Engineer: A phenylalanine on a target helix sits amid this site, with several binder side chains around it. The target is an RNA polymerase sigma-70 factor from Sphingobacteriaceae.

Target: MSVKSLKSESEEYLILLVKEGDYTAFDELYNRHWSALYGMAYNILRDHSSSKDIVQDIFIWFWEHRDQWNLTSCKGYLLTAVRFKTANYIRANKARNEFYLGISQKDRAPIDESMLMEVRQLESLIHRITEELPERCREVFSMSRFEQLSNKEIAEKMNISEKTVEGHITAALKKMKEKLGKGNPILFFFF

Starting minibinder: SSDLVLKLLSEGNVKEAFSKLVREKGVSRENVRSFMKEFADVLGVDDEDFIEEFARFWYKYLKTR

A model of the two together, with the target as the first chain:
């Protein structure tokens, strides 16, 4: 009948309750983090079903392994998990599509020096793409990625809302995906 | 170990935490692969081809920085 409310409790306390099997605490953690995780997956995948499934899989895994957690905060864990699972989904979906369409690739692993050149060329390309961004978008993206400022710090410095900062970063990432191609494993690096 | 990975993940900047951990052990293909596997295990990703491909990218990334 009565459902206890844990909305005001610390994340650390909720994690302790989850370790003891408290589903109400687990549901509260889910409610706190779901929207951010879904948004991260959806910004990349642009597919409701797969984005929802990835977030659900993360929380199922988190629950099933709850007795192993030695965490005081799960936010960093969850954000990293959505990045990994989204990147893995893109890779798996790409390979499945190539197999399903009957396309085989005779790809040979490039030599190590060739791979080093590709990384440096990629970083140069990212800087050039950044220069093509609208000025406000470029400023926000540069503060986020090159100066490593948080969205909150950027919002304060530019006197704009955090939501506006998130919008600029999303637009910058969309441009990066257009120029770098979908399914590139390095997208995990730039999220 | 898994405990170290979980502690670093709770700090929020996984890119820097992973890079620092690998640099402390020495940047080699073996070390990067080993730590990527630990991160993947904790995060519930068991795709070995993905882990290998991503570890190879991170190895190149760390060597160029």
């Amino acid at each position: 009948m009565s459902v206890k409310s844990l909305k005001s409790e610390s994340e650390e306390y909720l994690i302790l309750l989850v370790k003891e099997g408290d589903y109400t605490a687990f549901d509260e953690l889910y409610n706190r983090h779901w929207s951010a995780l879904y948004g991260m997956a959806y910004n990349i995948l642009r597919d409701h079903s797969s984005s929802k499934d990835i977030v659900q899989d993360i929380f199922i895994w988190f629950w099933e392994h709850r007795d192993q957690w030695n965490l005081t905060s799960c936010k960093g864990y969850l954000l990293t998990a959505v990045r990994f699972k989204t990147a893995n989904y893109i890779r798996a979906n790409k390979a499945r599509n190539e197999f399903y369409l009957g396309i085989s690739q005779k790809d040979r692993a490039p030599i190590d020096e060739s791979m080093l050149m590709e990384v440096r060329q990629l970083e140069s390309l990212i800087h050039r793409i950044t220069e093509e961004l609208p000025e406000r978008c470029r400023e926000v993206f540069s503060m986020s990625r090159f100066e490593q400022l948080s969205n909150k710090e950027i919002a304060e410095k530019m006197n704009i809302s955090e939501k506006t900062v998130e919008g600029h970063i999303t637009a910058a990432l969309k441009k990066m995906k257009e120029k770098l191609g979908k399914g590139n494993p390095i997208l995990f690096f730039f999220f | 170990s898994s405990d170290l990975v979980l502690k670093l993940l709770s700090e929020g900047n996984v890119k820097e935490a992973f890079s620092k951990l690998v640099r402390e052990k020495g940047v080699s293909r073996e070390n990067v692969r080993s730590f990527m596997k630990e991160f993947a295990d904790v995060l519930g990703v068991d795709d070995e081809d993905f882990i290998e491909e991503f570890a190879r990218f991170w190895y190149k990334y760390l060597k160029t920085r």

Analyst: Every structure here is computed, as is each verdict on stronger, weaker or unchanged binding; nothing is measured. Each variant is compared with the parent sequence, the best binder so far.

Engineer: Binder Leu6, in helix 1, rests against target Trp69, Leu71 and Tyr77. What does L6K do?

Analyst: It is predicted to be tolerated, and leucine stays. Lysine keeps the Trp69 contact and hydrogen-bonds to the backbone of target Gln68, while binder Ser10 picks up Leu71. These gains may offset the lost packing.

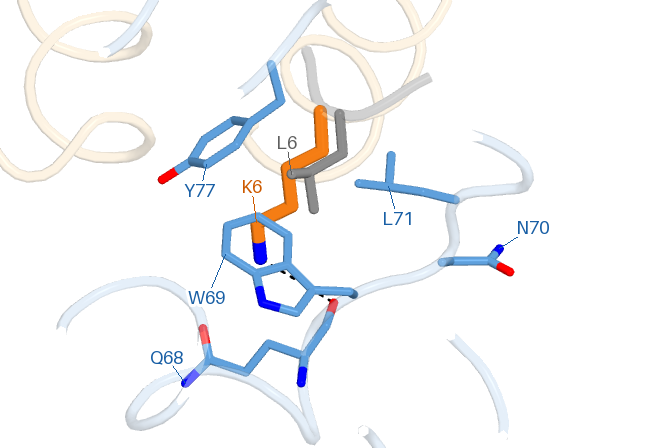
L6K, with the old side chain gray, the new one orange, and target residues including Gln68, Trp69, Leu71 and Tyr77 blue. These views use one predicted model apiece and draw its polar contacts as dashes; the text follows the consensus of the predictions, so the two can differ.

Engineer: And R29K+T64K? Binder Arg29 in helix 3 has no lasting target contact, and Thr64 in helix 4 grazes target Val119 and Arg120.

Analyst: The pair is predicted to be neutral and is not kept. Lys29 also lacks a partner. Lys64 forms a salt bridge with target Glu123, perhaps too exposed to add much.

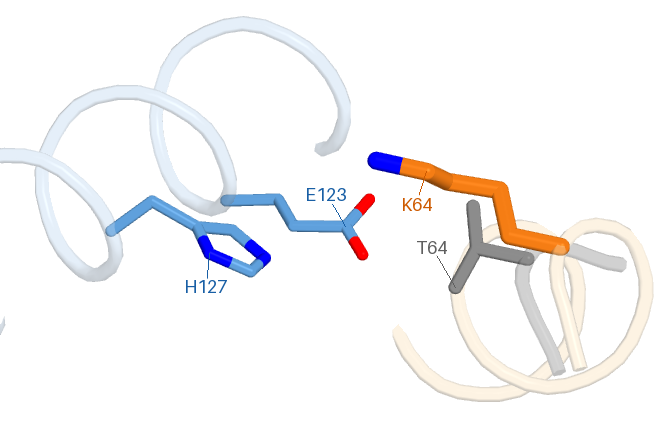
T64K near target Glu123 and His127, with the old binder laid onto the new pose.

Engineer: Binder Ala40 in helix 3 just brushes target Phe84, that central phenylalanine. What about A40Y?

Analyst: The edit is predicted to be damaging. No reliable bound arrangement emerges, so I can only suggest that tyrosine is too bulky here.

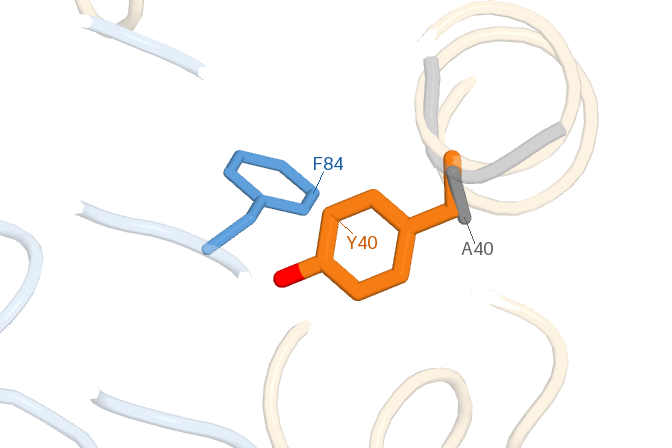
A40Y beside target Phe84, overlaid on the parent's pose.

Engineer: F50L+F54K changes helix 4, where binder Phe50 lies against target Ala87, Asn88 and Arg91, and binder Phe54 skims target Phe84. How does it fare?

Analyst: Predicted binding suffers, and the binder's placement is uncertain. Losing an aromatic face or putting a charge among nonpolar groups could be responsible, but this variant cannot separate the two edits.

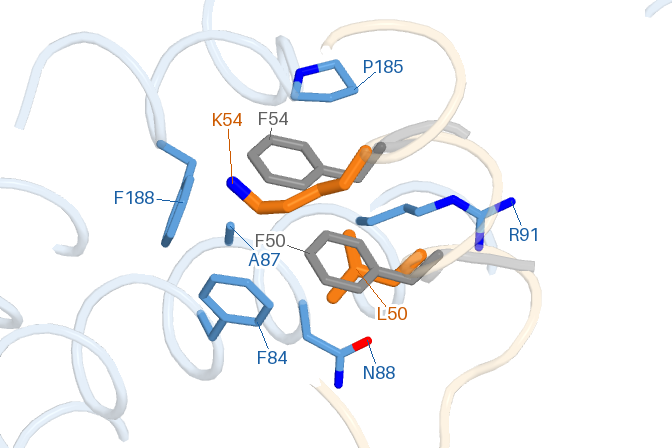
F50L+F54K overlaid on the parent's pose, near target Phe84, Ala87, Asn88 and Arg91.

Engineer: What happens with E16K? Binder Glu16, in helix 2, makes no consistent contact with the target.

Analyst: This charge reversal is predicted to be damaging. The complex cannot be modelled with confidence, and the contacts do not explain why.

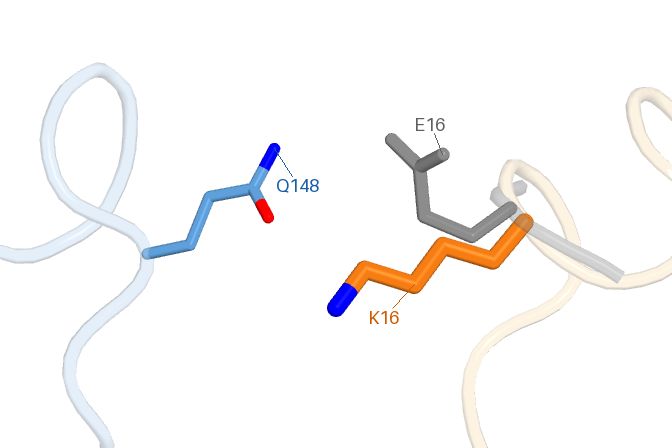
E16K and target Gln148, using the parent's pose.

Engineer: Binder Phe39 in helix 3 leans on target Phe84. How about F39W?

Analyst: It comes out as damaging in the prediction, with no dependable docking geometry. The larger ring may not fit the space phenylalanine occupies.

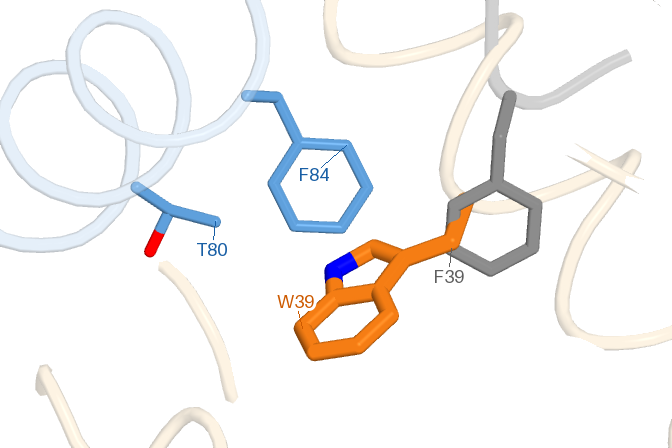
F39W with target Thr80 and Phe84.

Engineer: Binder Tyr61 in helix 4 lightly touches target Val119 and Glu123. What does Y61W do?

Analyst: It is predicted to be advantageous and joins the parent sequence. The tryptophan packs against target Val119 and Phe190 and hydrogen-bonds to Glu123. Indole offers both a broad nonpolar face and an NH donor, which probably suits this mixed patch.

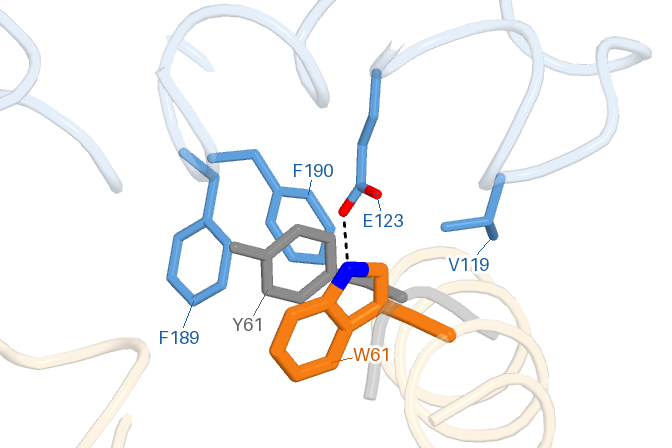
Y61W with target Val119, Glu123, Phe189 and Phe190.

Engineer: In this parent, binder Phe54 contacts target Ala87, Pro185, Ile186 and Phe189. What about F54M?

Analyst: Methionine is predicted to be advantageous and is carried forward. Yet it holds no steady target contact in this model, and binder Phe57 loses target Leu122. The contacts do not explain the gain, though a flexible side chain might let the helices settle more comfortably.

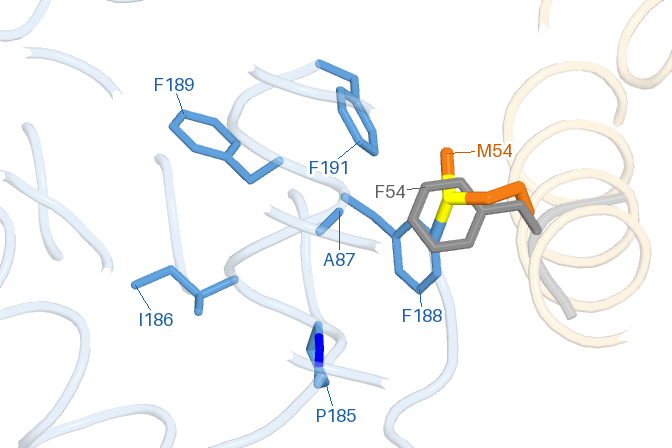
F54M near target Ala87, Pro185, Ile186 and Phe189.

Engineer: Binder Leu43, in helix 3, nestles among target Tyr77, Thr80, Ala81 and Phe84. How does L43M compare?

Analyst: It is predicted to be tolerated, so leucine remains. Methionine reaches the same residues, suggesting that similar nonpolar bulk suffices. Binder Ala40 and Phe57 gain packing, while binder Gly44 loses its backbone hydrogen bond to target Lys85.

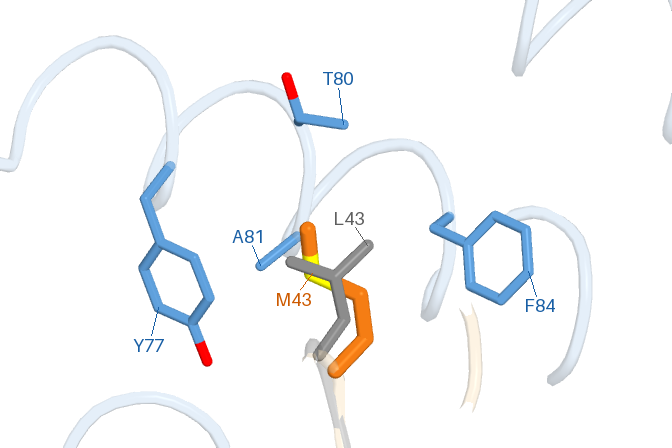
L43M among target Tyr77, Thr80, Ala81 and Phe84.

Engineer: And F39G+K60R? Binder Phe39 now only grazes target Phe84, while binder Lys60 in helix 4 rests on target Val119.

Analyst: Together they are predicted to be damaging. Gly39 has no stable contact, and Arg60 merely brushes target Leu116 and Val119. Binder Leu9 and Val14 lose packing on target Tyr77 and Thr80, respectively, despite new contacts elsewhere. Glycine may loosen helix 3, but neither edit is tested alone.

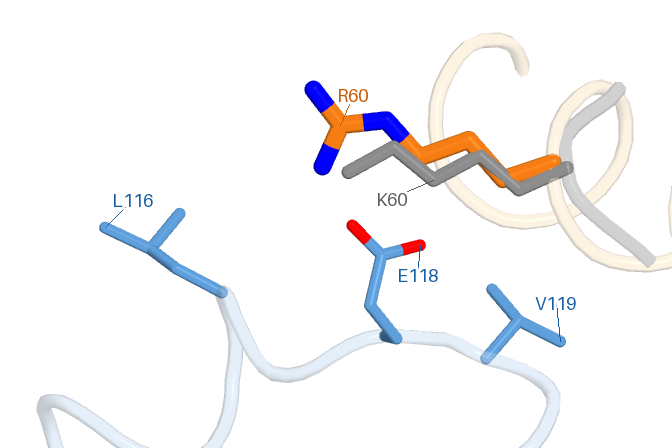
K60R with target Leu116, Glu118 and Val119.

Engineer: What does L43A do to binder Leu43's place among target Tyr77, Thr80, Ala81 and Phe84?

Analyst: It is predicted to be severely damaging. Alanine keeps Ala81 and Phe84 but falls short of Tyr77 and Thr80, probably leaving a hollow that leucine and methionine both fill.

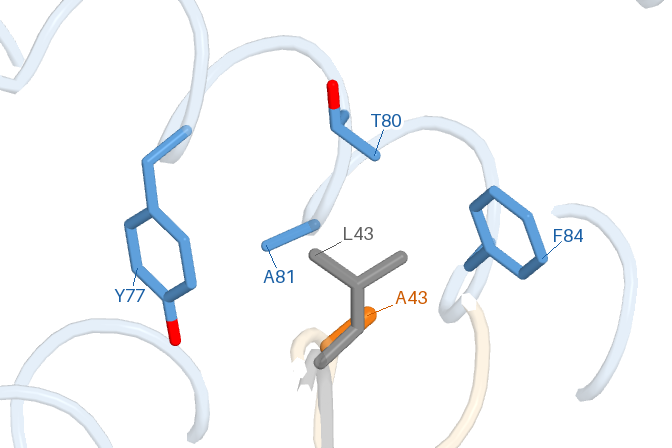
L43A among target Tyr77, Thr80, Ala81 and Phe84.

Engineer: Binder Val14 in helix 2 touches target Thr80, and binder Phe57 in helix 4 touches target Val119. What about V14L+F57Y?

Analyst: Predicted binding is about the same, and neither edit is kept. Leu14 adds target Phe189, and Tyr57 shifts to target Leu122, Ile186 and Phe190. Losses elsewhere, including binder Asp47's salt bridge to target Arg91, may cancel the benefit.

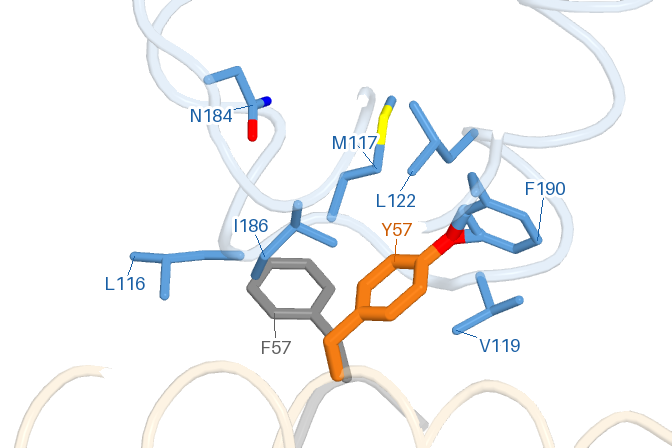
F57Y near target Val119, Leu122, Ile186 and Phe190.

Engineer: With binder Lys60 resting on target Val119, how does K60H fare?

Analyst: Histidine is predicted to be tolerated, leaving the parent sequence unchanged. It lies against target Met115 and Leu116 instead, apparently trading one modest contact for others of similar worth.

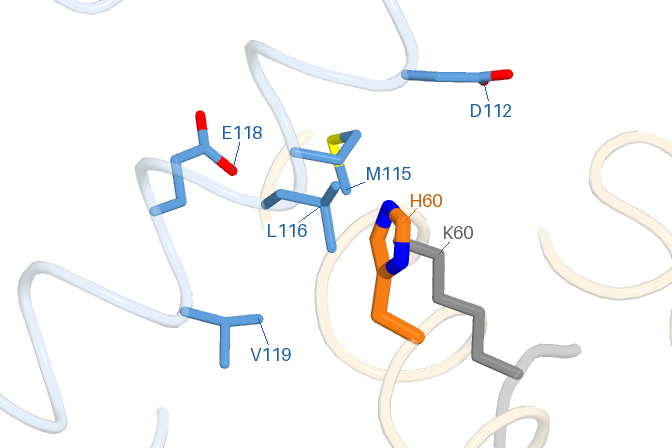
K60H near target Met115, Leu116 and Val119.

Engineer: Binder Val45, in the loop after helix 3, contacts target Asn88. And V45D?

Analyst: The prediction marks it as damaging, even though aspartate hydrogen-bonds to Asn88 and touches target Phe84. Stripping water from a charge beside that ring may cost more than the bond returns.

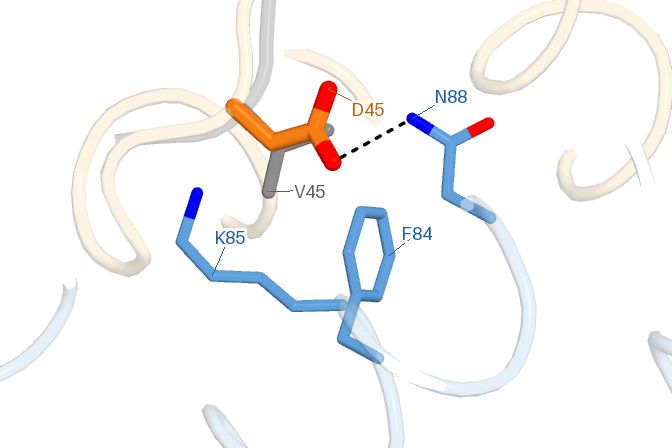
V45D with target Phe84, Lys85 and Asn88.

Engineer: What does F50N do, given binder Phe50's contacts with target Ala87, Asn88 and Arg91?

Analyst: It is predicted to be highly damaging, and no trustworthy complex results. A small polar amide presumably cannot replace a broad ring lying along the target helix.

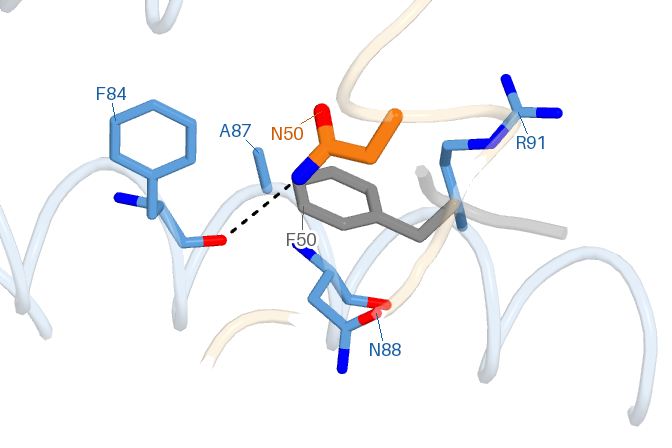
F50N overlaid on the parent's pose, with target Phe84, Ala87, Asn88 and Arg91.

Engineer: Binder loop residue Asp47 touches target Asn88 and pairs with target Arg91. How about D47N?

Analyst: The swap is predicted to be damaging. Asparagine hydrogen-bonds to Asn88 but gives up the salt bridge. Since the shapes are so alike, the missing charge is the likely cause.

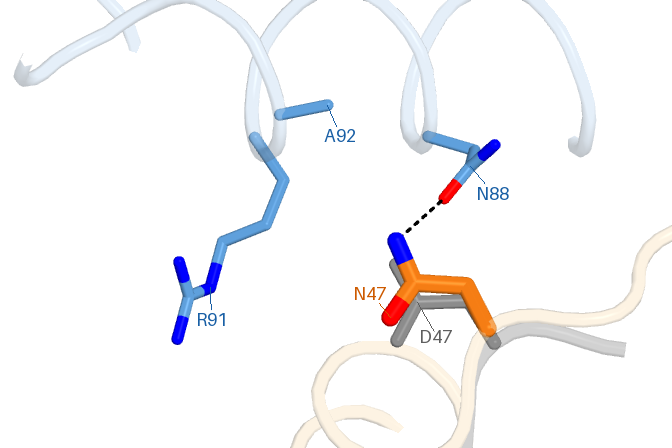
D47N with target Asn88, Arg91 and Ala92.

Engineer: And V14F+V42L? Binder Val14 touches target Thr80. Binder Val42, in helix 3, leans on target Tyr77 and makes backbone hydrogen bonds to target Trp61 and Tyr77.

Analyst: The combination is predicted to be advantageous, and both edits are kept. Phe14 spans target Thr80, Phe84 and Phe189, while Leu42 retains the backbone bonds without the Tyr77 packing. The new ring may bridge two aromatic patches, although neither edit can be credited alone.

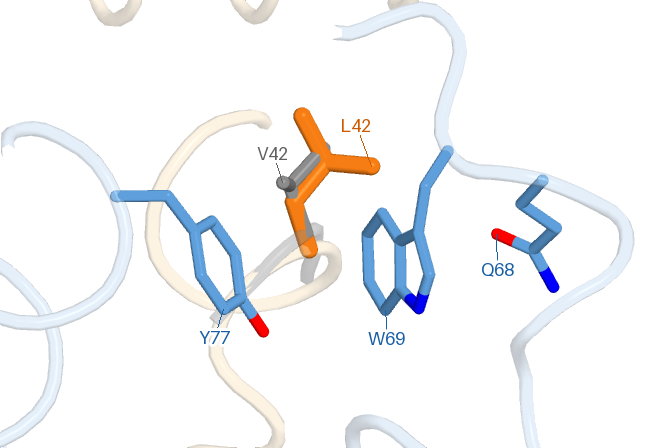
V42L with target Gln68, Trp69 and Tyr77.

Engineer: Which design ranks highest overall?

Analyst: The one carrying V14F+V42L+F54M+Y61W. Its predicted binding is far better than the start's, and its interface is modelled confidently.

Its sequence: SSDLVLKLLSEGNFKEAFSKLVREKGVSRENVRSFMKEFADLLGVDDEDFIEEMARFWYKWLKTR

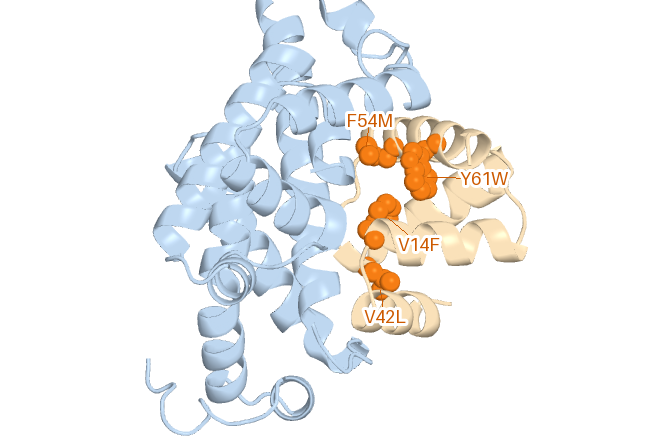
The whole complex, with the target pale blue, the binder pale orange and the V14F+V42L+F54M+Y61W side chains as orange spheres.

Engineer: So what does this target want from a binder?

Analyst: The predictions favor well-fitted nonpolar groups around target Phe84: leucine or methionine at binder position 43, phenylalanine at 50, and Phe14 together with Leu42. They also favor binder Met54, which reaches target Phe189 in the final model, binder Trp61 against target Val119 and Glu123, and a negative charge at binder position 47 facing target Arg91.

Binder positions 6, 60 and 64 appear more forgiving. The predictions argue against small side chains at binder positions 43 and 50, tryptophan at 39, tyrosine at 40, aspartate at 45 and lysine at 16, as well as the pairs F50L+F54K and F39G+K60R.